# Mutations in a minibinder against a LuxR family transcriptional regulator

The target is a bacterial LuxR family transcriptional regulator.

Target sequence: MKLKRRKAQQSQRRQFFTIILCPDPVAEVLLRQVLPSEFFSIKEPPSFDADLFIVEEGLLTPTEQKILRALVELGTLKAVAERLHYHPVTVKRYLRSICRKLKVKTALQATALATRLGLI

Starting minibinder sequence: SIYLLVKGLTKPLTFDLDMTAEEAKEMLRKFEEENPGKEDNPEYIAESHAVKAMVRFYELKEAQ

Modelled complex:
Amino acid sequence: MKLKRRKAQQSQRRQFFTIILCPDPVAEVLLRQVLPSEFFSIKEPPSFDADLFIVEEGLLTPTEQKILRALVELGTLKAVAERLHYHPVTVKRYLRSICRKLKVKTALQATALATRLGLI
Amino acid sequence: SIYLLVKGLTKPLTFDLDMTAEEAKEMLRKFEEENPGKEDNPEYIAESHAVKAMVRFYELKEAQ
Repeated sequence: MKLKRRKAQQSQRRQFFTIILCPDPVAEVLLRQVLPSEFFSIKEPPSFDADLFIVEEGLLTPTEQKILRALVELGTLKAVAERLHYHPVTVKRYLRSICRKLKVKTALQATALATRLGLI
Repeated sequence: SIYLLVKGLTKPLTFDLDMTAEEAKEMLRKFEEENPGKEDNPEYIAESHAVKAMVRFYELKEAQ
């Protein structure tokens, strides 16, 4: 109690914008608990410019990575479907799952974020 | 594994999911030993506090 006033007087704190991409919900809850709120502002999508990303390995499956890499290379869902021999509806479903996992709204955002994070 | 990717740093810091709290504390010790006195660098500050939070993360996991 006695040190709180002096600490509050000393600092103008910068919060670090933080994105957590962790499919294990128990681990995600624990990560949110251990990040002090005076230092970290945990952001929800669609924020791509964060100071810290906390990412669980294996977030994207090998198939999801393949689809995103193909989308980066080919530029369209149709071309991805043709290259990988999927029905276009199947590719749409994969992209929707990928966007959910990356906490983004569009396939374009998914390719940009996955590339930035080294997931593809 | 859990990657801490901090803006401005070239390499993510990796924590294994099956790591013990003692191993995480050793990582913190090495991190601080290798980066003395960088208190005014925002990217270093973020990583430092994140590493400390990871130690608490593993401590909580072991307590359950």

Every structure and every effect on binding described here is predicted by computation, not measured.

## V6K

The first variant, V6K, scores about level with the starting design. Val6, in the binder's first strand, only grazes the target's Asp51 and Leu52. The longer lysine reaches the target's Phe16, and the binder's Ile45 picks up a contact with the target's Phe39. These additions bring no evident benefit, so the starting sequence remains the working design.

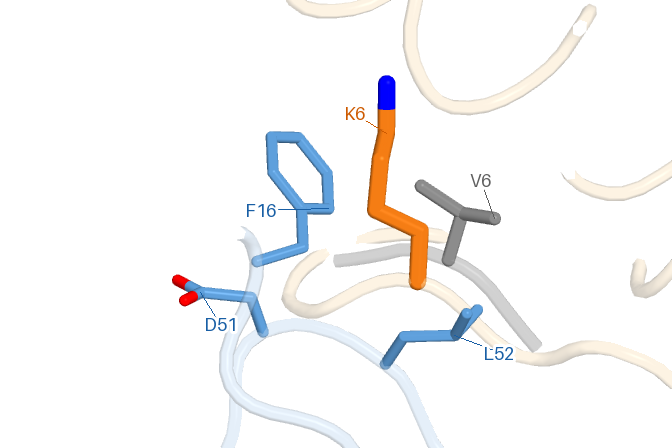
V6K beside the target's Phe16, Asp51 and Leu52, with the old side chain in gray, the new one in orange and target residues in blue. The close-ups each come from a single predicted structure, whose polar contacts are dashed; only those that persist from model to model count as bonds in the text.

## R56S

Computed binding is essentially unchanged by R56S. Arg56, in the binder's second helix, lies against the target's Val34 and forms a hydrogen bond to its backbone. Serine keeps the contact but loses the bond, which suggests that this bond contributes little. The working design retains arginine.

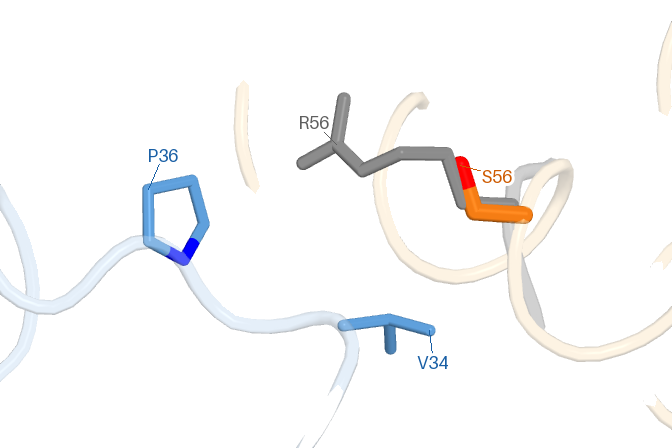
R56S near the target's Val34 and Pro36.

## L5G

The predicted effect of L5G is neutral. The binder's Leu5 pairs with the target's Phe53 through a backbone hydrogen bond, strand to strand, while its side chain rests on the target's Leu117. Glycine gives up the side-chain contact but preserves the pairing. Leucine's side chain therefore seems to add little here, and the mutation is not carried forward.

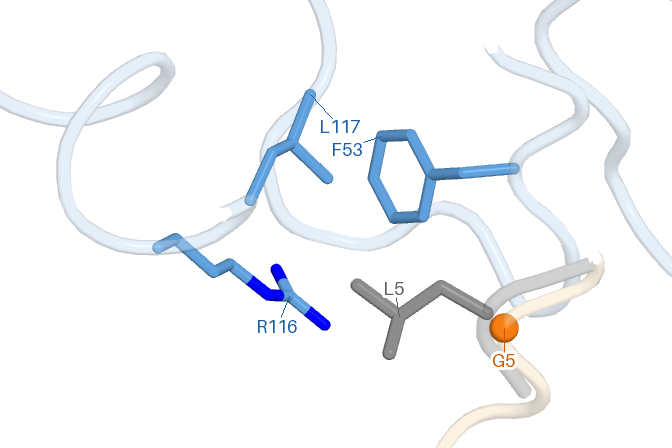
L5G with Phe53, Arg116 and Leu117 of the target.

## L5H

A second mutation at this position, L5H, is predicted to bind better than the working design. Histidine keeps both the backbone bond to the target's Phe53 and the contact with Leu117, and it also reaches the target's Val55. Nearby, the binder's Ser1 gains a hydrogen bond to the target's Glu57, and the binder's Leu4 meets the target's Leu52.

Since removing the leucine side chain costs nothing evident, the gain plausibly comes from something leucine does not supply, such as a flat ring that spans Val55 and Leu117. His5 enters the working design.

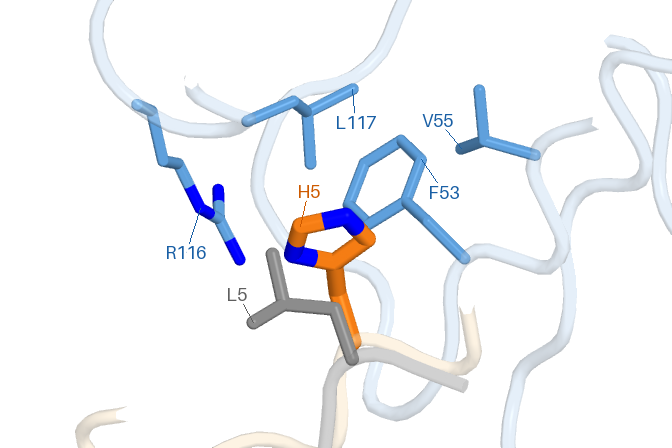
L5H among the target's Phe53, Val55, Arg116 and Leu117.

## P42E

With P42E, computed binding stays about where it is. Pro42, in the binder's second helix, has no lasting contact with the target, whereas glutamate forms a salt bridge with the target's Arg14. The contact between the binder's Leu4 and the target's Leu52 disappears. Charged groups must shed water to pair, which may explain why a new salt bridge yields no net gain in this variant. The working design is unchanged.

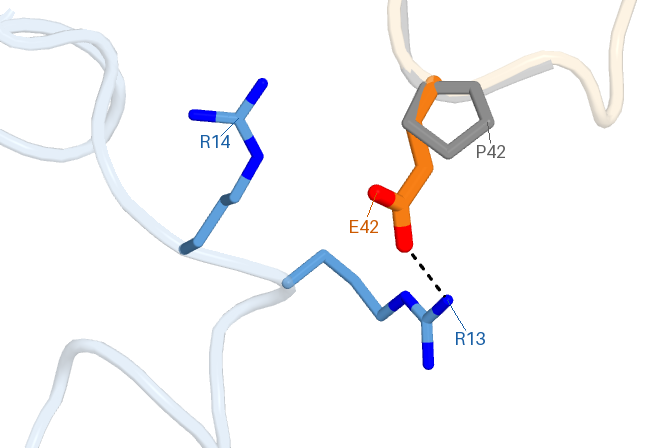
P42E alongside the target's Arg13 and Arg14.

## A53S

The A53S variant scores on a par with the working design. Ala53, in the binder's second helix, sits against the target's Val34 and Leu35. Serine is small enough to keep both contacts and adds a hydrogen bond to the backbone of Val34. That bond may only repay the cost of placing a hydroxyl in nonpolar surroundings. Alanine stays.

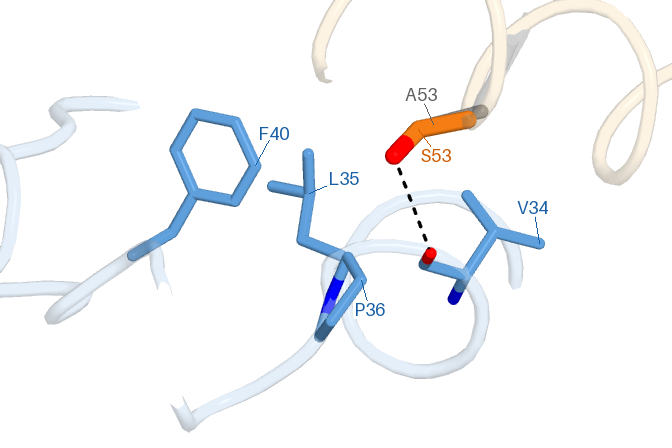
A53S with the target's Val34, Leu35, Pro36 and Phe40.

## Y3T

Computed binding goes up with Y3T. Tyr3, in the binder's first strand, makes a backbone hydrogen bond with the target's Val55 and leans on the target's Glu57. Threonine keeps only the backbone bond. Elsewhere, the binder's Ile45 gains a contact with the target's Phe16, while the binder loses Ser1's packing against Glu57, Leu4's contact with Leu52 and Arg56's hydrogen bond to Val34.

These contacts do not readily explain the improvement. One possibility is that threonine, whose branched side chain favors an extended backbone, steadies the paired strand. Thr3 joins His5 in the working design.

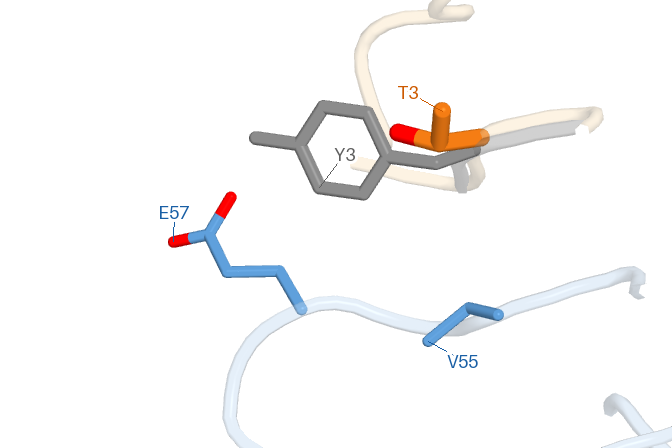
Y3T next to Val55 and Glu57 of the target.

## A46I

The predicted effect of A46I is positive. Ala46, in the binder's second helix, already touches the target's Phe16. Isoleucine maintains that contact and extends to the target's Asp51, and the binder's His49 now meets Phe16 as well. A larger hydrophobic side chain probably covers the aromatic ring more fully than a methyl group can. The working design now carries Thr3, His5 and Ile46.

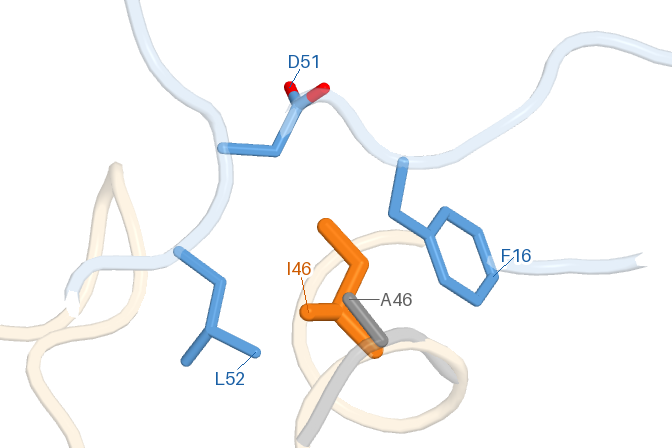
A46I with the target's Phe16, Asp51 and Leu52.

## H49V

The H49V variant is predicted to bind worse. His49, one helical turn from the binder's Ile46, contacts an aromatic cluster formed by the target's Phe16, Phe39 and Phe40. Valine holds on to Phe39 and Phe40 and touches the target's Pro36, but loses Phe16. A short, branched side chain seems to fit this cluster less well than a ring, and valine is also a relatively poor helix former. His49 is retained.

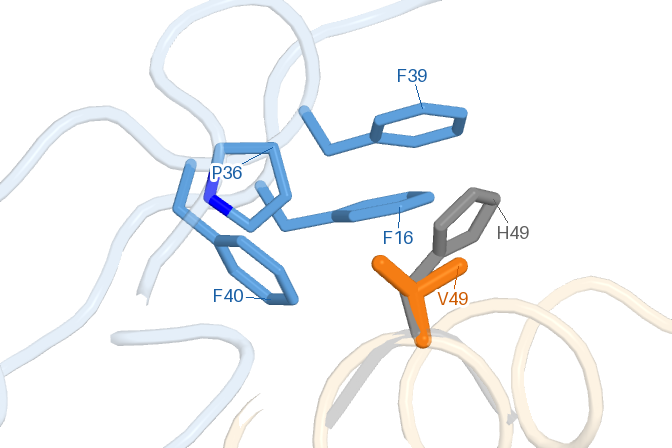
H49V amid the target's Phe16, Pro36, Phe39 and Phe40.

## F57L and Q64Y

Computed binding goes down when F57L and Q64Y are made together. Phe57, in the binder's second helix, covers Ala27, Leu30, Leu31 and Val34 on a target helix; leucine reaches only Leu30 and Val34. At the binder's C terminus, Gln64 brushes Leu30, while tyrosine finds no stable contact. The binder's Leu60 also loses its hold on Leu30.

Reduced coverage of this hydrophobic face is a likely cause, although neither mutation is tested alone. Both are discarded.

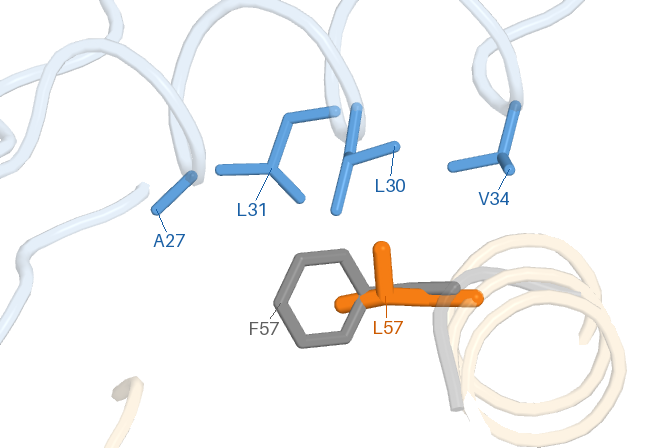
F57L against the target's Ala27, Leu30, Leu31 and Val34.

## L60Y

L60Y makes no appreciable difference to predicted binding. In the working design, Leu60 lies near the end of the second helix and touches the target's Leu30 and Val34. Tyrosine touches the same residues, so the site appears to accommodate a ring without rewarding the extra bulk. Leucine is kept.

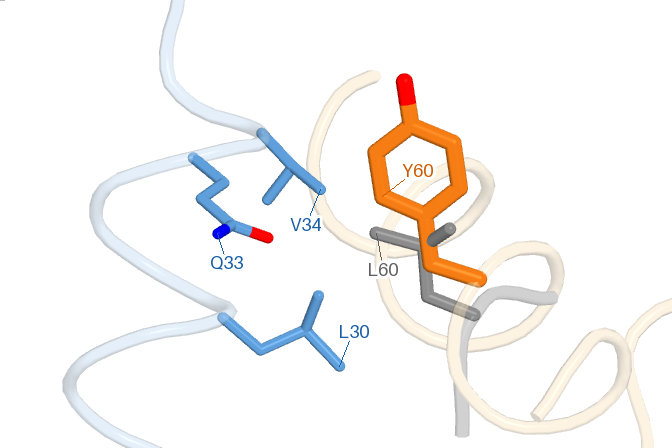
L60Y beside Leu30, Gln33 and Val34 of the target.

## R56Y

The R56Y variant scores about the same as the working design. Like serine before it, tyrosine remains against the target's Val34 without arginine's hydrogen bond to the backbone. Side chains of very different size and charge thus serve similarly at binder position 56, which supports the view that the bond is dispensable. Arg56 remains.

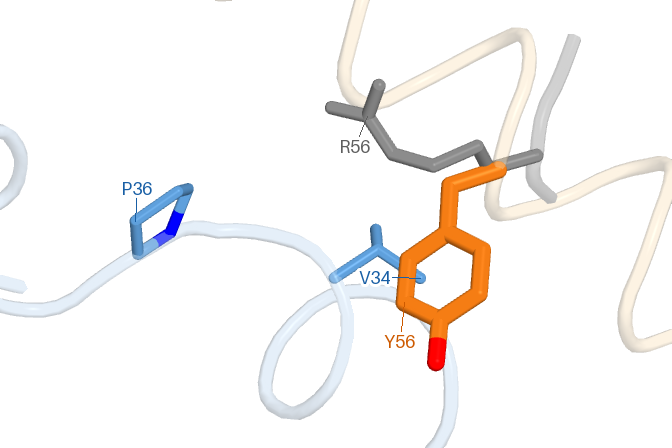
R56Y near the target's Val34 and Pro36.

## L4I and V6A

Together, L4I and V6A have a strongly negative predicted effect. Leu4, in the binder's first strand, rests on the target's Ile54, whereas isoleucine contacts the target's Leu52 instead. Alanine at binder position 6, like valine, only skims the target's Asp51 and Leu52. The binder's His49 also loses contact with the target's Phe16.

Alternate side chains of a strand point the same way, so these mutations reshape a single face. The loss of the Ile54 contact may matter, as may alanine's smaller size and weaker strand preference. The earlier tolerance of lysine shows that position 6 need not be valine, but says little about alanine. Neither mutation is adopted.

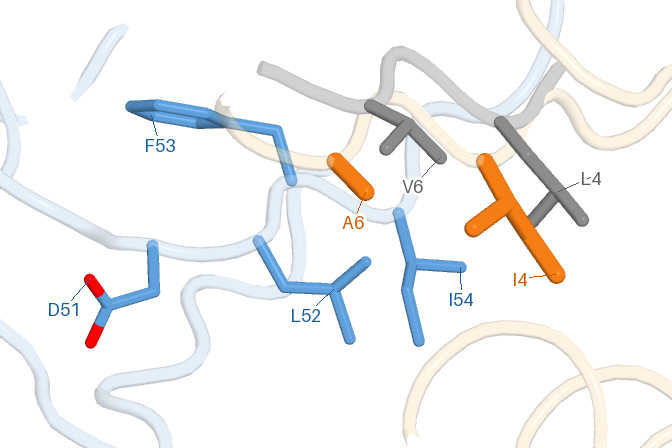
L4I and V6A along the target's Asp51, Leu52, Phe53 and Ile54.

## Q64R

Computed binding holds steady with Q64R. The binder's terminal glutamine makes only glancing contact with the target's Leu30, and arginine settles against it more fully. Chain ends are often mobile, which may limit the value of such a contact. The working design keeps Gln64.

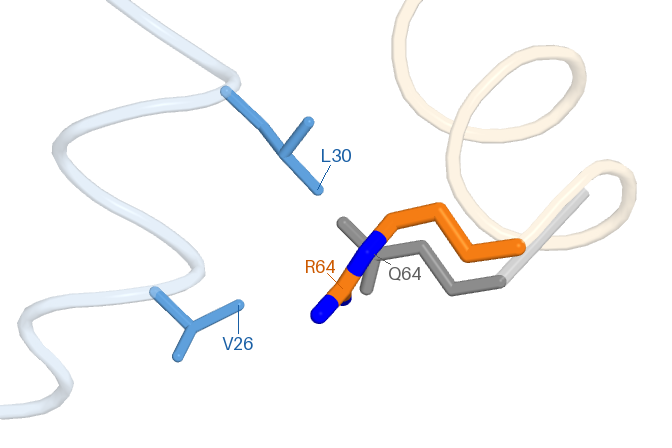
Q64R with the target's Val26 and Leu30.

## K7L and A53N

The variant combining K7L and A53N scores far below the working design. Lys7, in the loop after the binder's first strand, forms a salt bridge with the target's Asp49. Leucine preserves lysine's backbone bond and packing with the target's Asp51, but cannot make the bridge. Asparagine at binder position 53 still touches the target's Val34 and Leu35. Elsewhere, the binder's Ala50 gains a contact with Leu52, but its Ser1 loses a hydrogen bond to Glu57, and its Ile2 and Leu60 part from Glu56 and Leu30, respectively.

Removing a positive charge beside two aspartates is plausibly costly. Asparagine may also be too large a polar group for a site that accepts alanine and serine. The two effects cannot be separated, and both mutations are dropped.

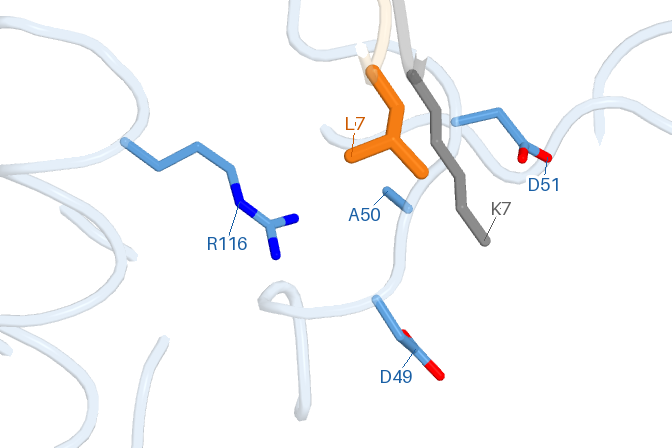
K7L near the target's Asp49, Ala50, Asp51 and Arg116.

## L17R and P42E

With L17R and P42E, the binder is predicted to bind better. Neither its loop residue Leu17 nor its helical Pro42 has a persistent contact with the target. Arg17 now forms a salt bridge with the target's Glu57, while Glu42 pairs with the target's Arg14 and lies against Phe16. The binder's His49 loses its contact with Phe16, and its Leu60 no longer touches the target's Val34.

The new charge pairs probably outweigh these losses. P42E alone is neutral in an earlier background, which hints at a role for Arg17, but that background lacks Thr3 and Ile46, so the gain can be assigned only to the pair. Both mutations are kept.

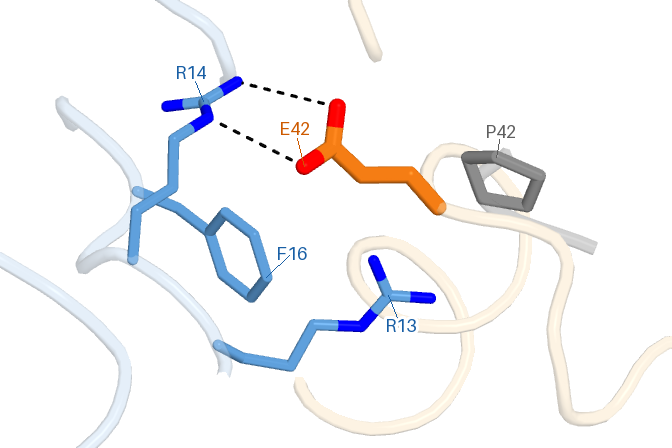
P42E with the target's Arg13, Arg14 and Phe16.

## The design with Y3T, L5H, L17R, P42E and A46I

The best design overall carries these five mutations. It is predicted to bind far better than the starting design, and its interface is modelled with confidence.

Final sequence: SITLHVKGLTKPLTFDRDMTAEEAKEMLRKFEEENPGKEDNEEYIIESHAVKAMVRFYELKEAQ

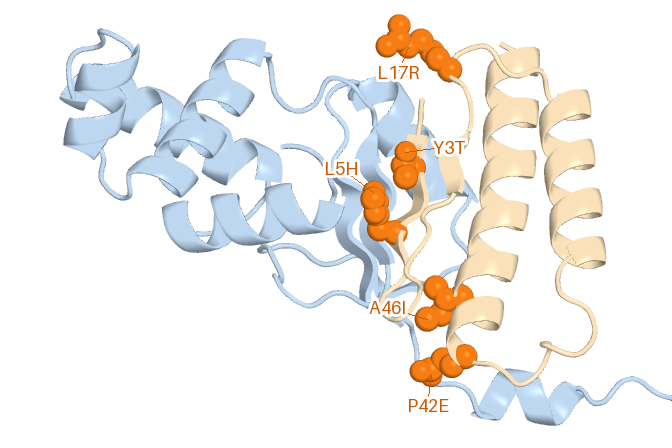
The whole final complex, with the target in pale blue, the binder in pale orange and side chains that differ from the start as orange spheres.

## What the predictions favor

The predictions favor a binder whose first strand and flanking residues pair, backbone to backbone, with the target from Asp51 to Glu57, through binder positions 1, 3, 5 and 7. Threonine is preferred to tyrosine at position 3, and histidine to leucine at position 5. Leu4, against the target's Ile54, is best preserved, as even the conservative combination of L4I and V6A carries a large predicted cost.

Along the binder's second helix, they favor close coverage of the target's nonpolar surface: isoleucine at 46 against Phe16, histidine at 49 against Phe39 and Phe40, a small residue at 53 beside Val34 and Leu35, and phenylalanine at 57 over Ala27, Leu30 and Leu31. Around this core they favor complementary charges, with the binder's Lys7, Arg17 and Glu42 facing the target's Asp49, Glu57 and Arg14. The preferences for these charges and at positions 53 and 57 rest largely on paired mutations and are less certain.

Binder positions 56, 60 and 64 tolerate the single mutations tried without predicted gain, and an added contact is not in itself a benefit. The changes to avoid appear to be replacing the rings at 49 and 57 with smaller aliphatic groups, reshaping positions 4 and 6 together, and removing the charge at 7 while enlarging the residue at 53.